# Substitutions in a nanobody against a helix-turn-helix protein

The target is a helix-turn-helix domain-containing protein: MGLDQIIKESIREVVREEIQAALAQFQQQSQPNKVMRVKEAAEYLNIAVCRMYELASHPQFPVIREGRKLLFLQKDLEAWLETQKEVI

The starting nanobody, numbered sequentially along its chain: QVQLVETGGGLVQAGGSLRLSCAASGRSIKPYNVAWFRQAPGTEREFVALIKYDGTTDYADSVKGRFVISRDNDKNMAYLQMNSLKSEDTAIYYCGAGLGPLTAAMREPKDYLYWGQGTQVTVSS

The predicted pose of the binder on its target:
Amino acid sequence: MGLDQIIKESIREVVREEIQAALAQFQQQSQPNKVMRVKEAAEYLNIAVCRMYELASHPQFPVIREGRKLLFLQKDLEAWLETQKEVI
Amino acid sequence: QVQLVETGGGLVQAGGSLRLSCAASGRSIKPYNVAWFRQAPGTEREFVALIKYDGTTDYADSVKGRFVISRDNDKNMAYLQMNSLKSEDTAIYYCGAGLGPLTAAMREPKDYLYWGQGTQVTVSS
Repeated sequence: MGLDQIIKESIREVVREEIQAALAQFQQQSQPNKVMRVKEAAEYLNIAVCRMYELASHPQFPVIREGRKLLFLQKDLEAWLETQKEVI
Repeated sequence: QVQLVETGGGLVQAGGSLRLSCAASGRSIKPYNVAWFRQAPGTEREFVALIKYDGTTDYADSVKGRFVISRDNDKNMAYLQMNSLKSEDTAIYYCGAGLGPLTAAMREPKDYLYWGQGTQVTVSS
């Protein structure tokens, strides 16, 4: 299964009207760049933890390896999500 | 899929300047780290400069102080301003786009997923 296929499935799982509305209200301004471990990052993307490990194994997925720990920056995940939007 | 097209290459005398452009299409370049690499005949692609999605930049020692990378996300463009050109700057210049954590160096060709076709820069002495 290719990274593009996994990415598309992840995007569809993440989409919720309530989450989109909350993000739009907060727009943006400089949020702190939160550091997340695997479980929290999986919750942030609304995917299973095993899918998070699978994504993290791909060379282009933004993950920080600190020994055996996997760390994810919130801004990196947001940038990655932007690459997963379909082009109309 | 992001398509990248480099322009702005050409022949220039040593000491001169060129500005390379990297035009992206298909998707926004905004979430990507963008880099320029160059390749002279018989060599591997060599890192030149990068600009990350947050705007931070990094340069190879051989070009630091002479080259300036920039991006314009609204126009879906990245640029490499090359000043004080030397004969050793002669190469094909490639624009690449890729993902990676902000803490990564992103200095190797394998860090980049999409590539343009390259534009030739020739610096005559």

All structures and binding outcomes here are computed predictions, not measurements.

## 1. K110W and L113Q

After K110W and L113Q in CDR3, is the binder predicted to bind more or less avidly?

Far less avidly. Binder L113 originally rests against target Q60, which K110 only grazes. The mutant has no reliable modelled placement, so contacts cannot explain the loss. The starting design remains the parent.

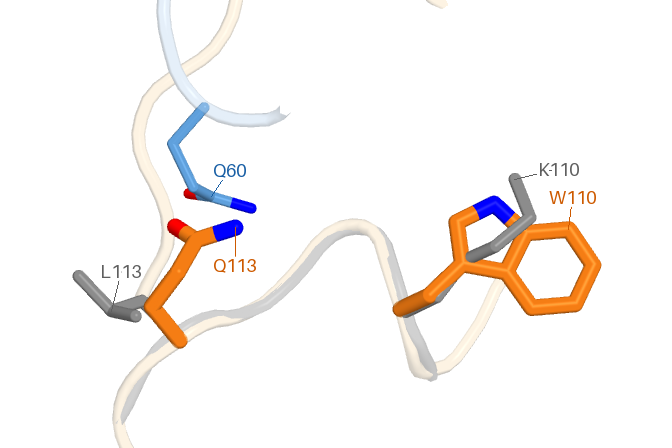
K110W and L113Q overlaid on the parent's pose near target Q60, with old side chains gray, new ones orange and target residues blue. Each close-up shows one of several predicted models, with close polar atoms joined by dashes; the discussion ignores those that don't recur across predictions.

## 2. G26T and L113A

Relative to the parent, would G26T in CDR1 with L113A be expected to raise or lower binding?

Raise it, most likely. Binder T26, like the glycine, only brushes target V87. The smaller A113 still meets target Q60, and binder L99 gains contact with target W80. Trimming position 113 may let CDR3 settle closer, though neither substitution is tested alone. Both carry forward.

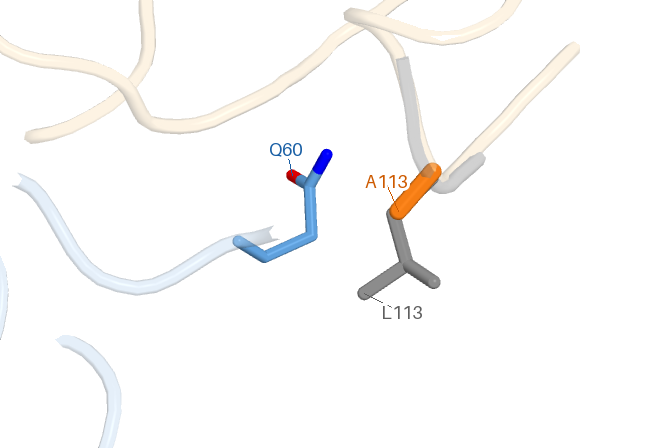
L113A beside target Q60.

## 3. Y53H and D111N

True or false: Y53H in CDR2 with D111N in CDR3 weakens predicted binding.

True, and greatly. In the parent, Y53 lies against target K75 and A79 and hydrogen-bonds to D76, while the backbone of binder D111 bonds to target Q60. The mutant cannot be placed with confidence. Histidine may lack the reach of tyrosine's hydroxyl, but D111N could also contribute.

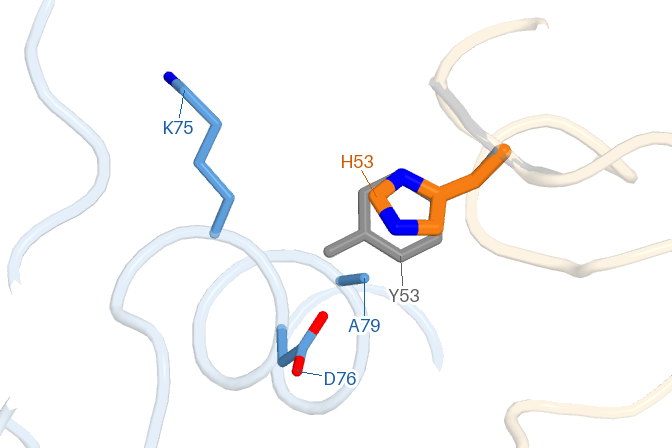
Y53H overlaid on the parent's pose, with target K75, D76 and A79.

## 4. S28R and P31Y

Can you tell whether S28R and P31Y, both in CDR1, damage the interface?

They are predicted to benefit it. Binder S28 has no steady partner, whereas R28 forms a salt bridge with target E82, hydrogen-bonds to its backbone and leans on K85. Binder Y31 keeps proline's contacts with target A79 and E82 but loses T83. Binder R27 and L99 also let go of target V87 and W80, respectively. Arginine's reach and charge plausibly help, but the gain belongs to the pair, and this mutant becomes the parent.

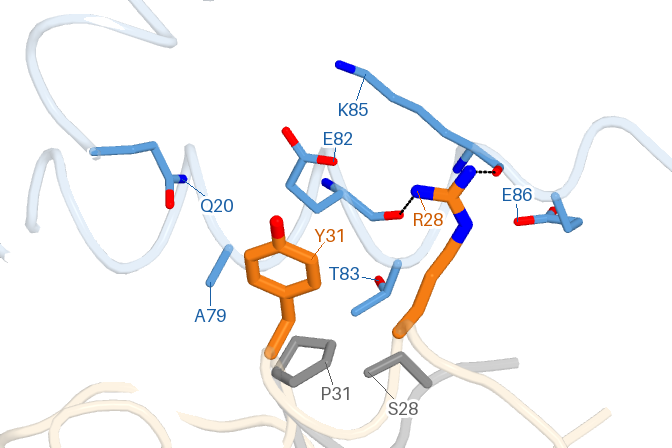
S28R and P31Y with target residues including A79, E82, T83 and K85.

## 5. R28S and A113L

After R28S and A113L, does the modelled binder hold the target more or less avidly?

Much less avidly, it seems. Binder position 28 trades its contacts with target E82 and K85 for a hydrogen bond from its own backbone to target E86. Binder L113 still touches target Q60, but binder L99 loses target T83. Each reversion undoes part of an earlier successful pair, so either could be responsible.

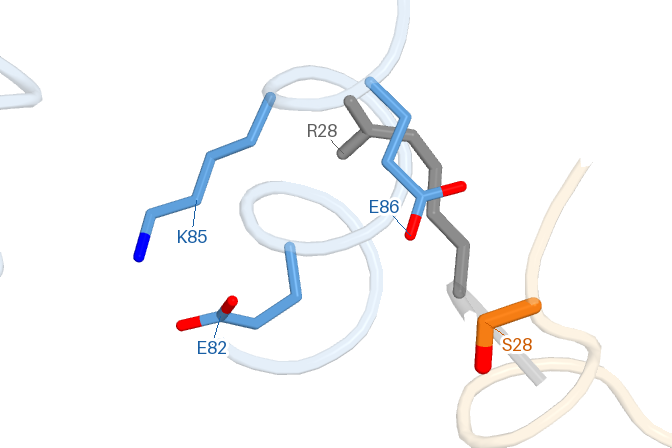
R28S with target E82, K85 and E86.

## 6. Y32K

Would Y32K in CDR1 be expected to raise or lower binding relative to the parent?

Lower it sharply, most likely. Binder Y32 sits against target T83, and with lysine no dependable pose emerges. A flexible, charged chain is probably a poor replacement for the ring's broad packing surface.

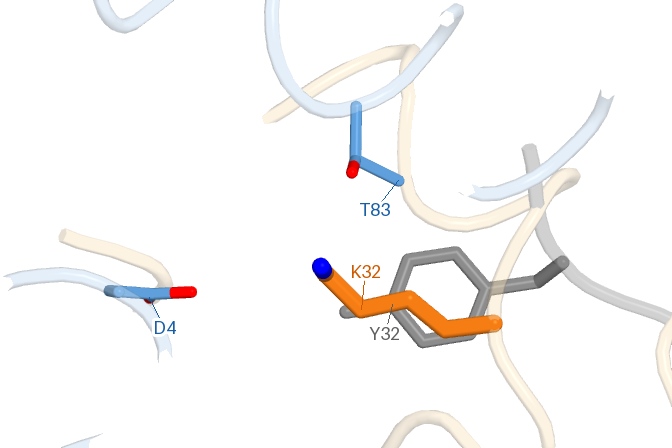
Y32K with target D4 and T83.

## 7. L99I

True or false: L99I in CDR3 makes the nanobody a weaker predicted binder.

False, it is predicted to become stronger. Binder I99 keeps leucine's backbone hydrogen bond to target Q60 and its packing against Q60 and T83, and adds target P62 and W80. Branching nearer the backbone seems to fit this largely nonpolar patch better at no extra size. L99I joins the parent.

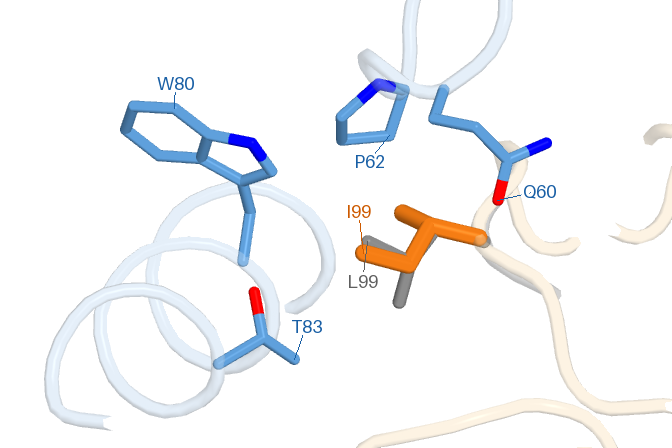
L99I among target Q60, P62, W80 and T83.

## 8. I99V and G100L

Could you say whether I99V with G100L damages the interface?

Yes, predicted binding suffers badly. Of isoleucine's target partners, V99 keeps only W80, and binder positions 99 and 111 both lose their backbone bonds to target Q60. Binder G100 only skims target P62 and D76, and L100 does no more along P59 to P62. Valine may be too short, or leucine may displace the loop.

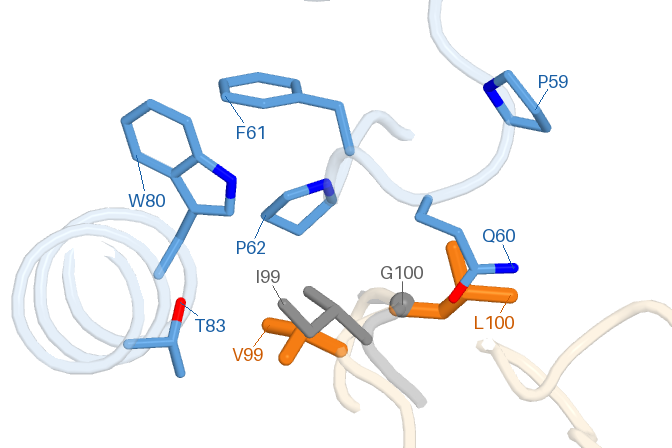
I99V and G100L with target P59 to P62, W80 and T83.

## 9. Y32L and P101V

After Y32L in CDR1 and P101V in CDR3, should we expect more or less avid binding?

Far less avid, by prediction, and the mutant's placement is uncertain. In the parent, Y32 contacts target T83, and P101 nestles against target P62, V63 and I64. Both replacements are hydrophobic, suggesting that hydrophobicity alone is insufficient at one or both sites.

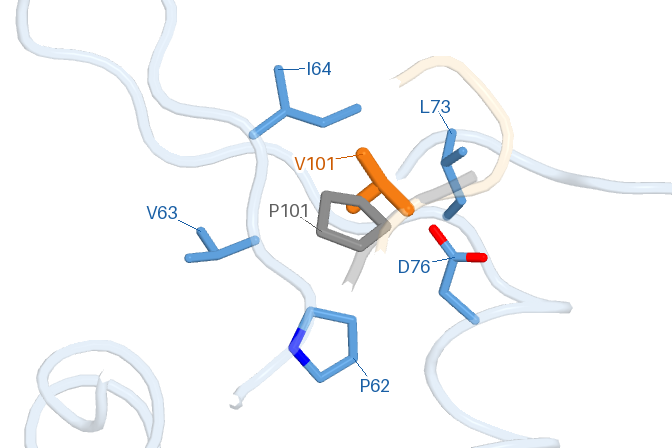
P101V with target P62, V63, I64, L73 and D76.

## 10. G100W and P101L

Compared with the parent, are G100W and P101L expected to raise or lower binding?

Lower it greatly, most likely. Binder G100 makes only glancing contact, while P101 covers target P62 to I64. The mutant yields no trustworthy pose. Glycine permits unusual backbone angles and proline restricts them, so bulky replacements may distort the CDR3 turn.

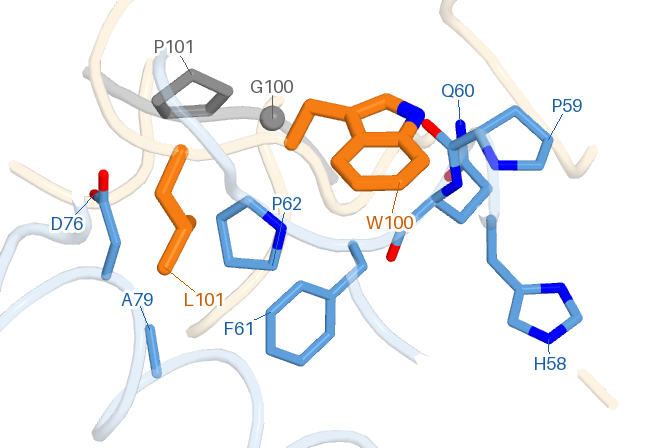
G100W and P101L overlaid on the parent's pose, with target H58 to P62, D76 and A79.

## 11. Y31D and L102R

True or false: Y31D in CDR1 with L102R in CDR3 weakens computed binding.

True, by a wide margin. The parent's Y31 lies against target A79 and E82, and its L102 backbone hydrogen-bonds to target D76. Aspartate might repel E82, or arginine might unsettle CDR3, but without a credible mutant pose both ideas are conjecture.

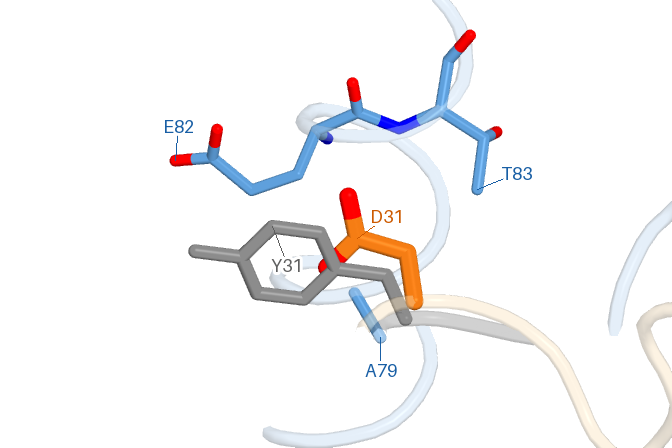
Y31D overlaid on the parent's pose, with target A79, E82 and T83.

## 12. R28S and A113H

Can you tell whether R28S with A113H harms the interface?

Yes, binding is predicted to suffer heavily. In the current parent, R28 lies along target K85 and E86 and hydrogen-bonds to the K85 backbone. Serine offers only a backbone bond to E86, and binder T26 loses its own hydrogen bond and packing there. Binder H113 keeps alanine's contact with target Q60 and adds a hydrogen bond, which does not rescue the pair.

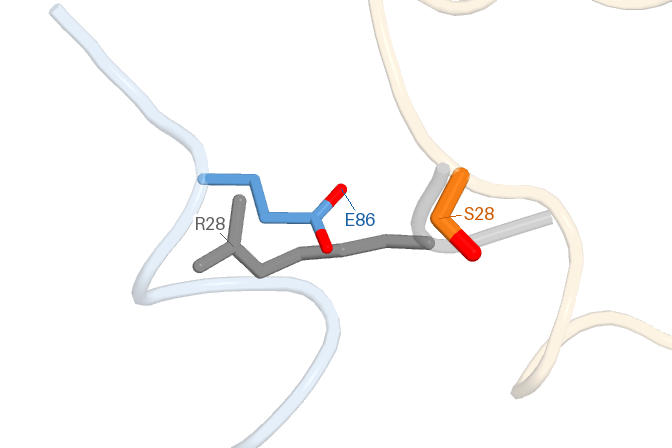
R28S near target E86, with the parent overlaid on the mutant's pose.

## 13. R28D and D111Q

After R28D and D111Q, is modelled binding more or less avid?

Much less avid, it seems, with no well-defined pose. Aspartate puts a negative charge where binder R28 meets target K85 and E86, possibly repelling E86 and nearby E82. Binder D111 bonds to target Q60 through its backbone, so that contact says little about glutamine's effect.

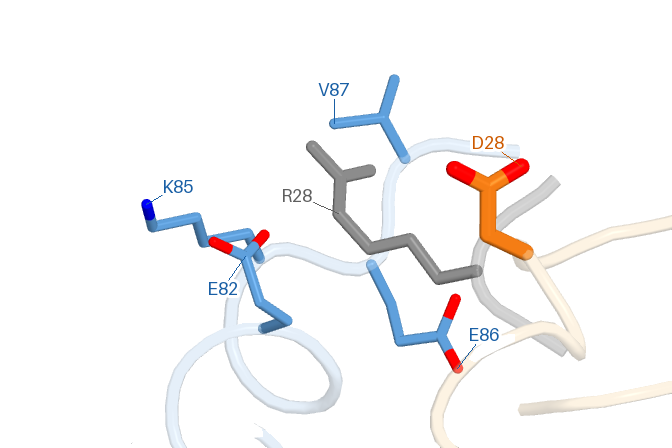
R28D overlaid on the parent's pose, with target E82, K85, E86 and V87.

## 14. R28Y and P101Y

Would R28Y with P101Y be expected to raise or lower the parent's binding?

Lower it steeply, most likely. The pair alters both the CDR1 contact with target K85 and E86 and the CDR3 contact with target P62 to I64. Tyrosine supplies neither arginine's charge nor proline's backbone constraint, though the mutant is too uncertainly placed to show which matters.

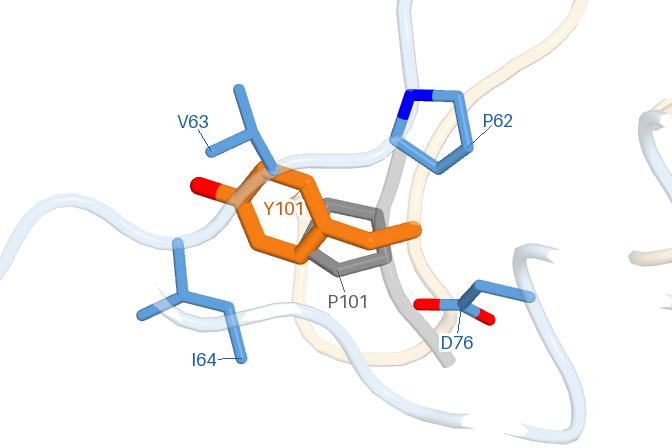
P101Y with target P62, V63, I64 and D76.

## 15. G98N

True or false: G98N in CDR3 makes predicted binding weaker.

True, far weaker. Binder G98 hardly meets target Q60, whereas N98 hydrogen-bonds to the backbone of target P59. Binder L102 and Y114 also gain contact with target K75 and Q60, respectively. However, binder I99 loses its backbone bond and packing with Q60, and binder T26 loses packing with target E86. The added side chain apparently shifts the loop, sacrificing more useful contacts than it creates.

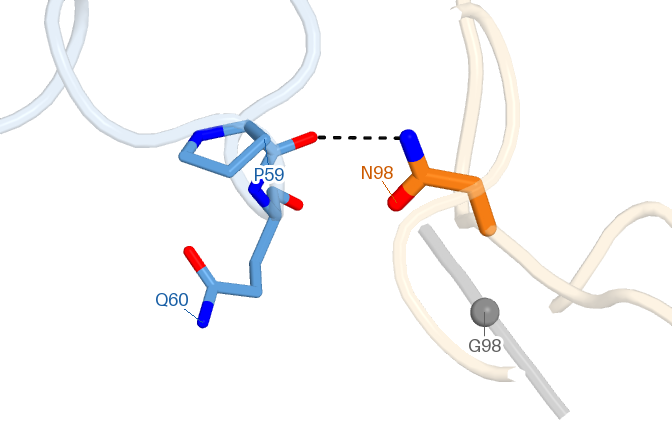
G98N beside target P59 and Q60.

## 16. P101M

Could you say whether P101M damages the interface?

Yes, predicted binding falls severely, and no convincing pose remains. This mutant isolates binder position 101. Methionine is nonpolar but long and flexible, suggesting that the fit against target P62, V63 and I64 depends on proline's compact, rigid ring.

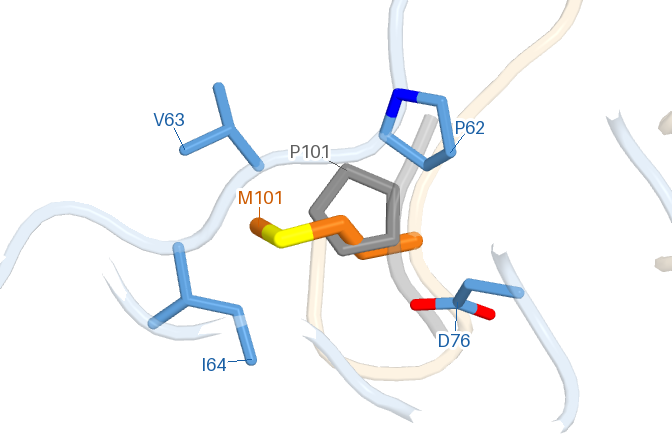
P101M overlaid on the parent's pose, with target P62, V63, I64 and D76.

## 17. I99F

After I99F, is the nanobody predicted to bind more or less avidly?

Less avidly. Binder F99 retains the backbone bond to target Q60 and contact with P62 and W80, but exchanges packing against Q60 and T83 for D76 and A79. Binder Y31 meanwhile loses target A79. The larger ring seems to overreach the space that isoleucine fills.

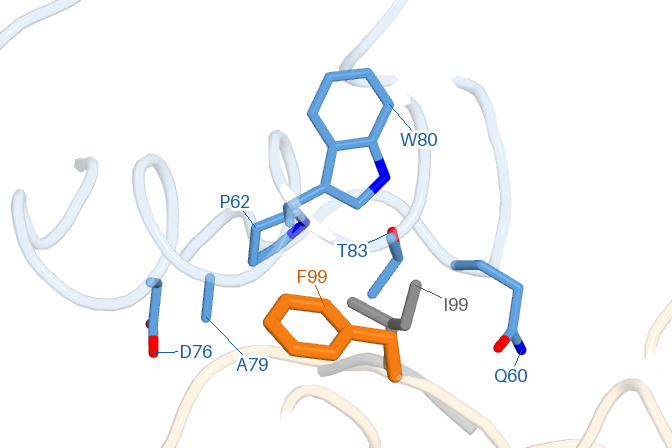
I99F among target Q60, P62, D76, A79, W80 and T83.

## What this target wants from a binder

The best design is mutant 7, carrying G26T, S28R, P31Y, L99I and L113A: QVQLVETGGGLVQAGGSLRLSCAASTRRIKYYNVAWFRQAPGTEREFVALIKYDGTTDYADSVKGRFVISRDNDKNMAYLQMNSLKSEDTAIYYCGAGIGPLTAAMREPKDYAYWGQGTQVTVSS

Its predicted binding is far better than the starting design's, and its interface is modelled with moderate confidence.

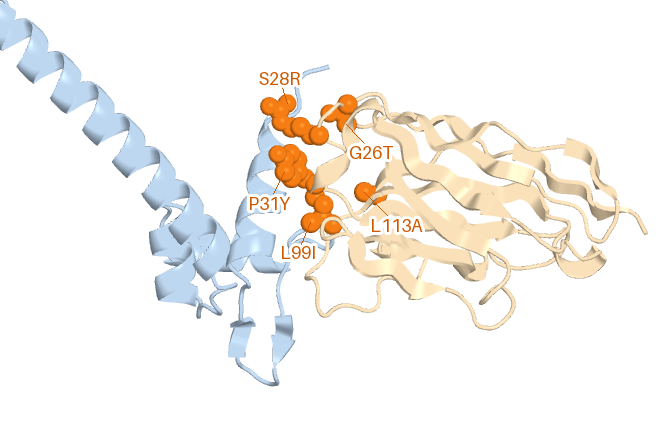
The final complex, with the target pale blue, the binder pale orange and side chains that differ from the start as orange spheres.

In CDR3, the predictions favor a medium-sized, branched I99 against target Q60, P62, W80 and T83, a rigid P101 against target P62 to I64, and glycine at binder position 98. Paired substitutions also suggest keeping G100 and a small A113. Loop shape probably matters because the binder's backbone supplies hydrogen bonds, from I99 and D111 to target Q60 and from L102 to target D76.

Along the target's helix from K75 to K85, the favored design uses aromatic rings: binder Y53 at target K75, D76 and A79, Y31 at A79 and E82, and Y32 at T83. At the helix's end, the binder's long, positive R28 meets target K85 and E86, and its polar T26 bonds to E86. Of these positions, only 32 is tested alone.

The predictions argue against replacing binder P101, putting lysine at 32 or phenylalanine at 99, and adding side chains at 98 or, less certainly, 100. Acidic residues facing target E82 and E86 also look risky, although they appear only in pairs. New contacts seem worthwhile only when the existing fit survives.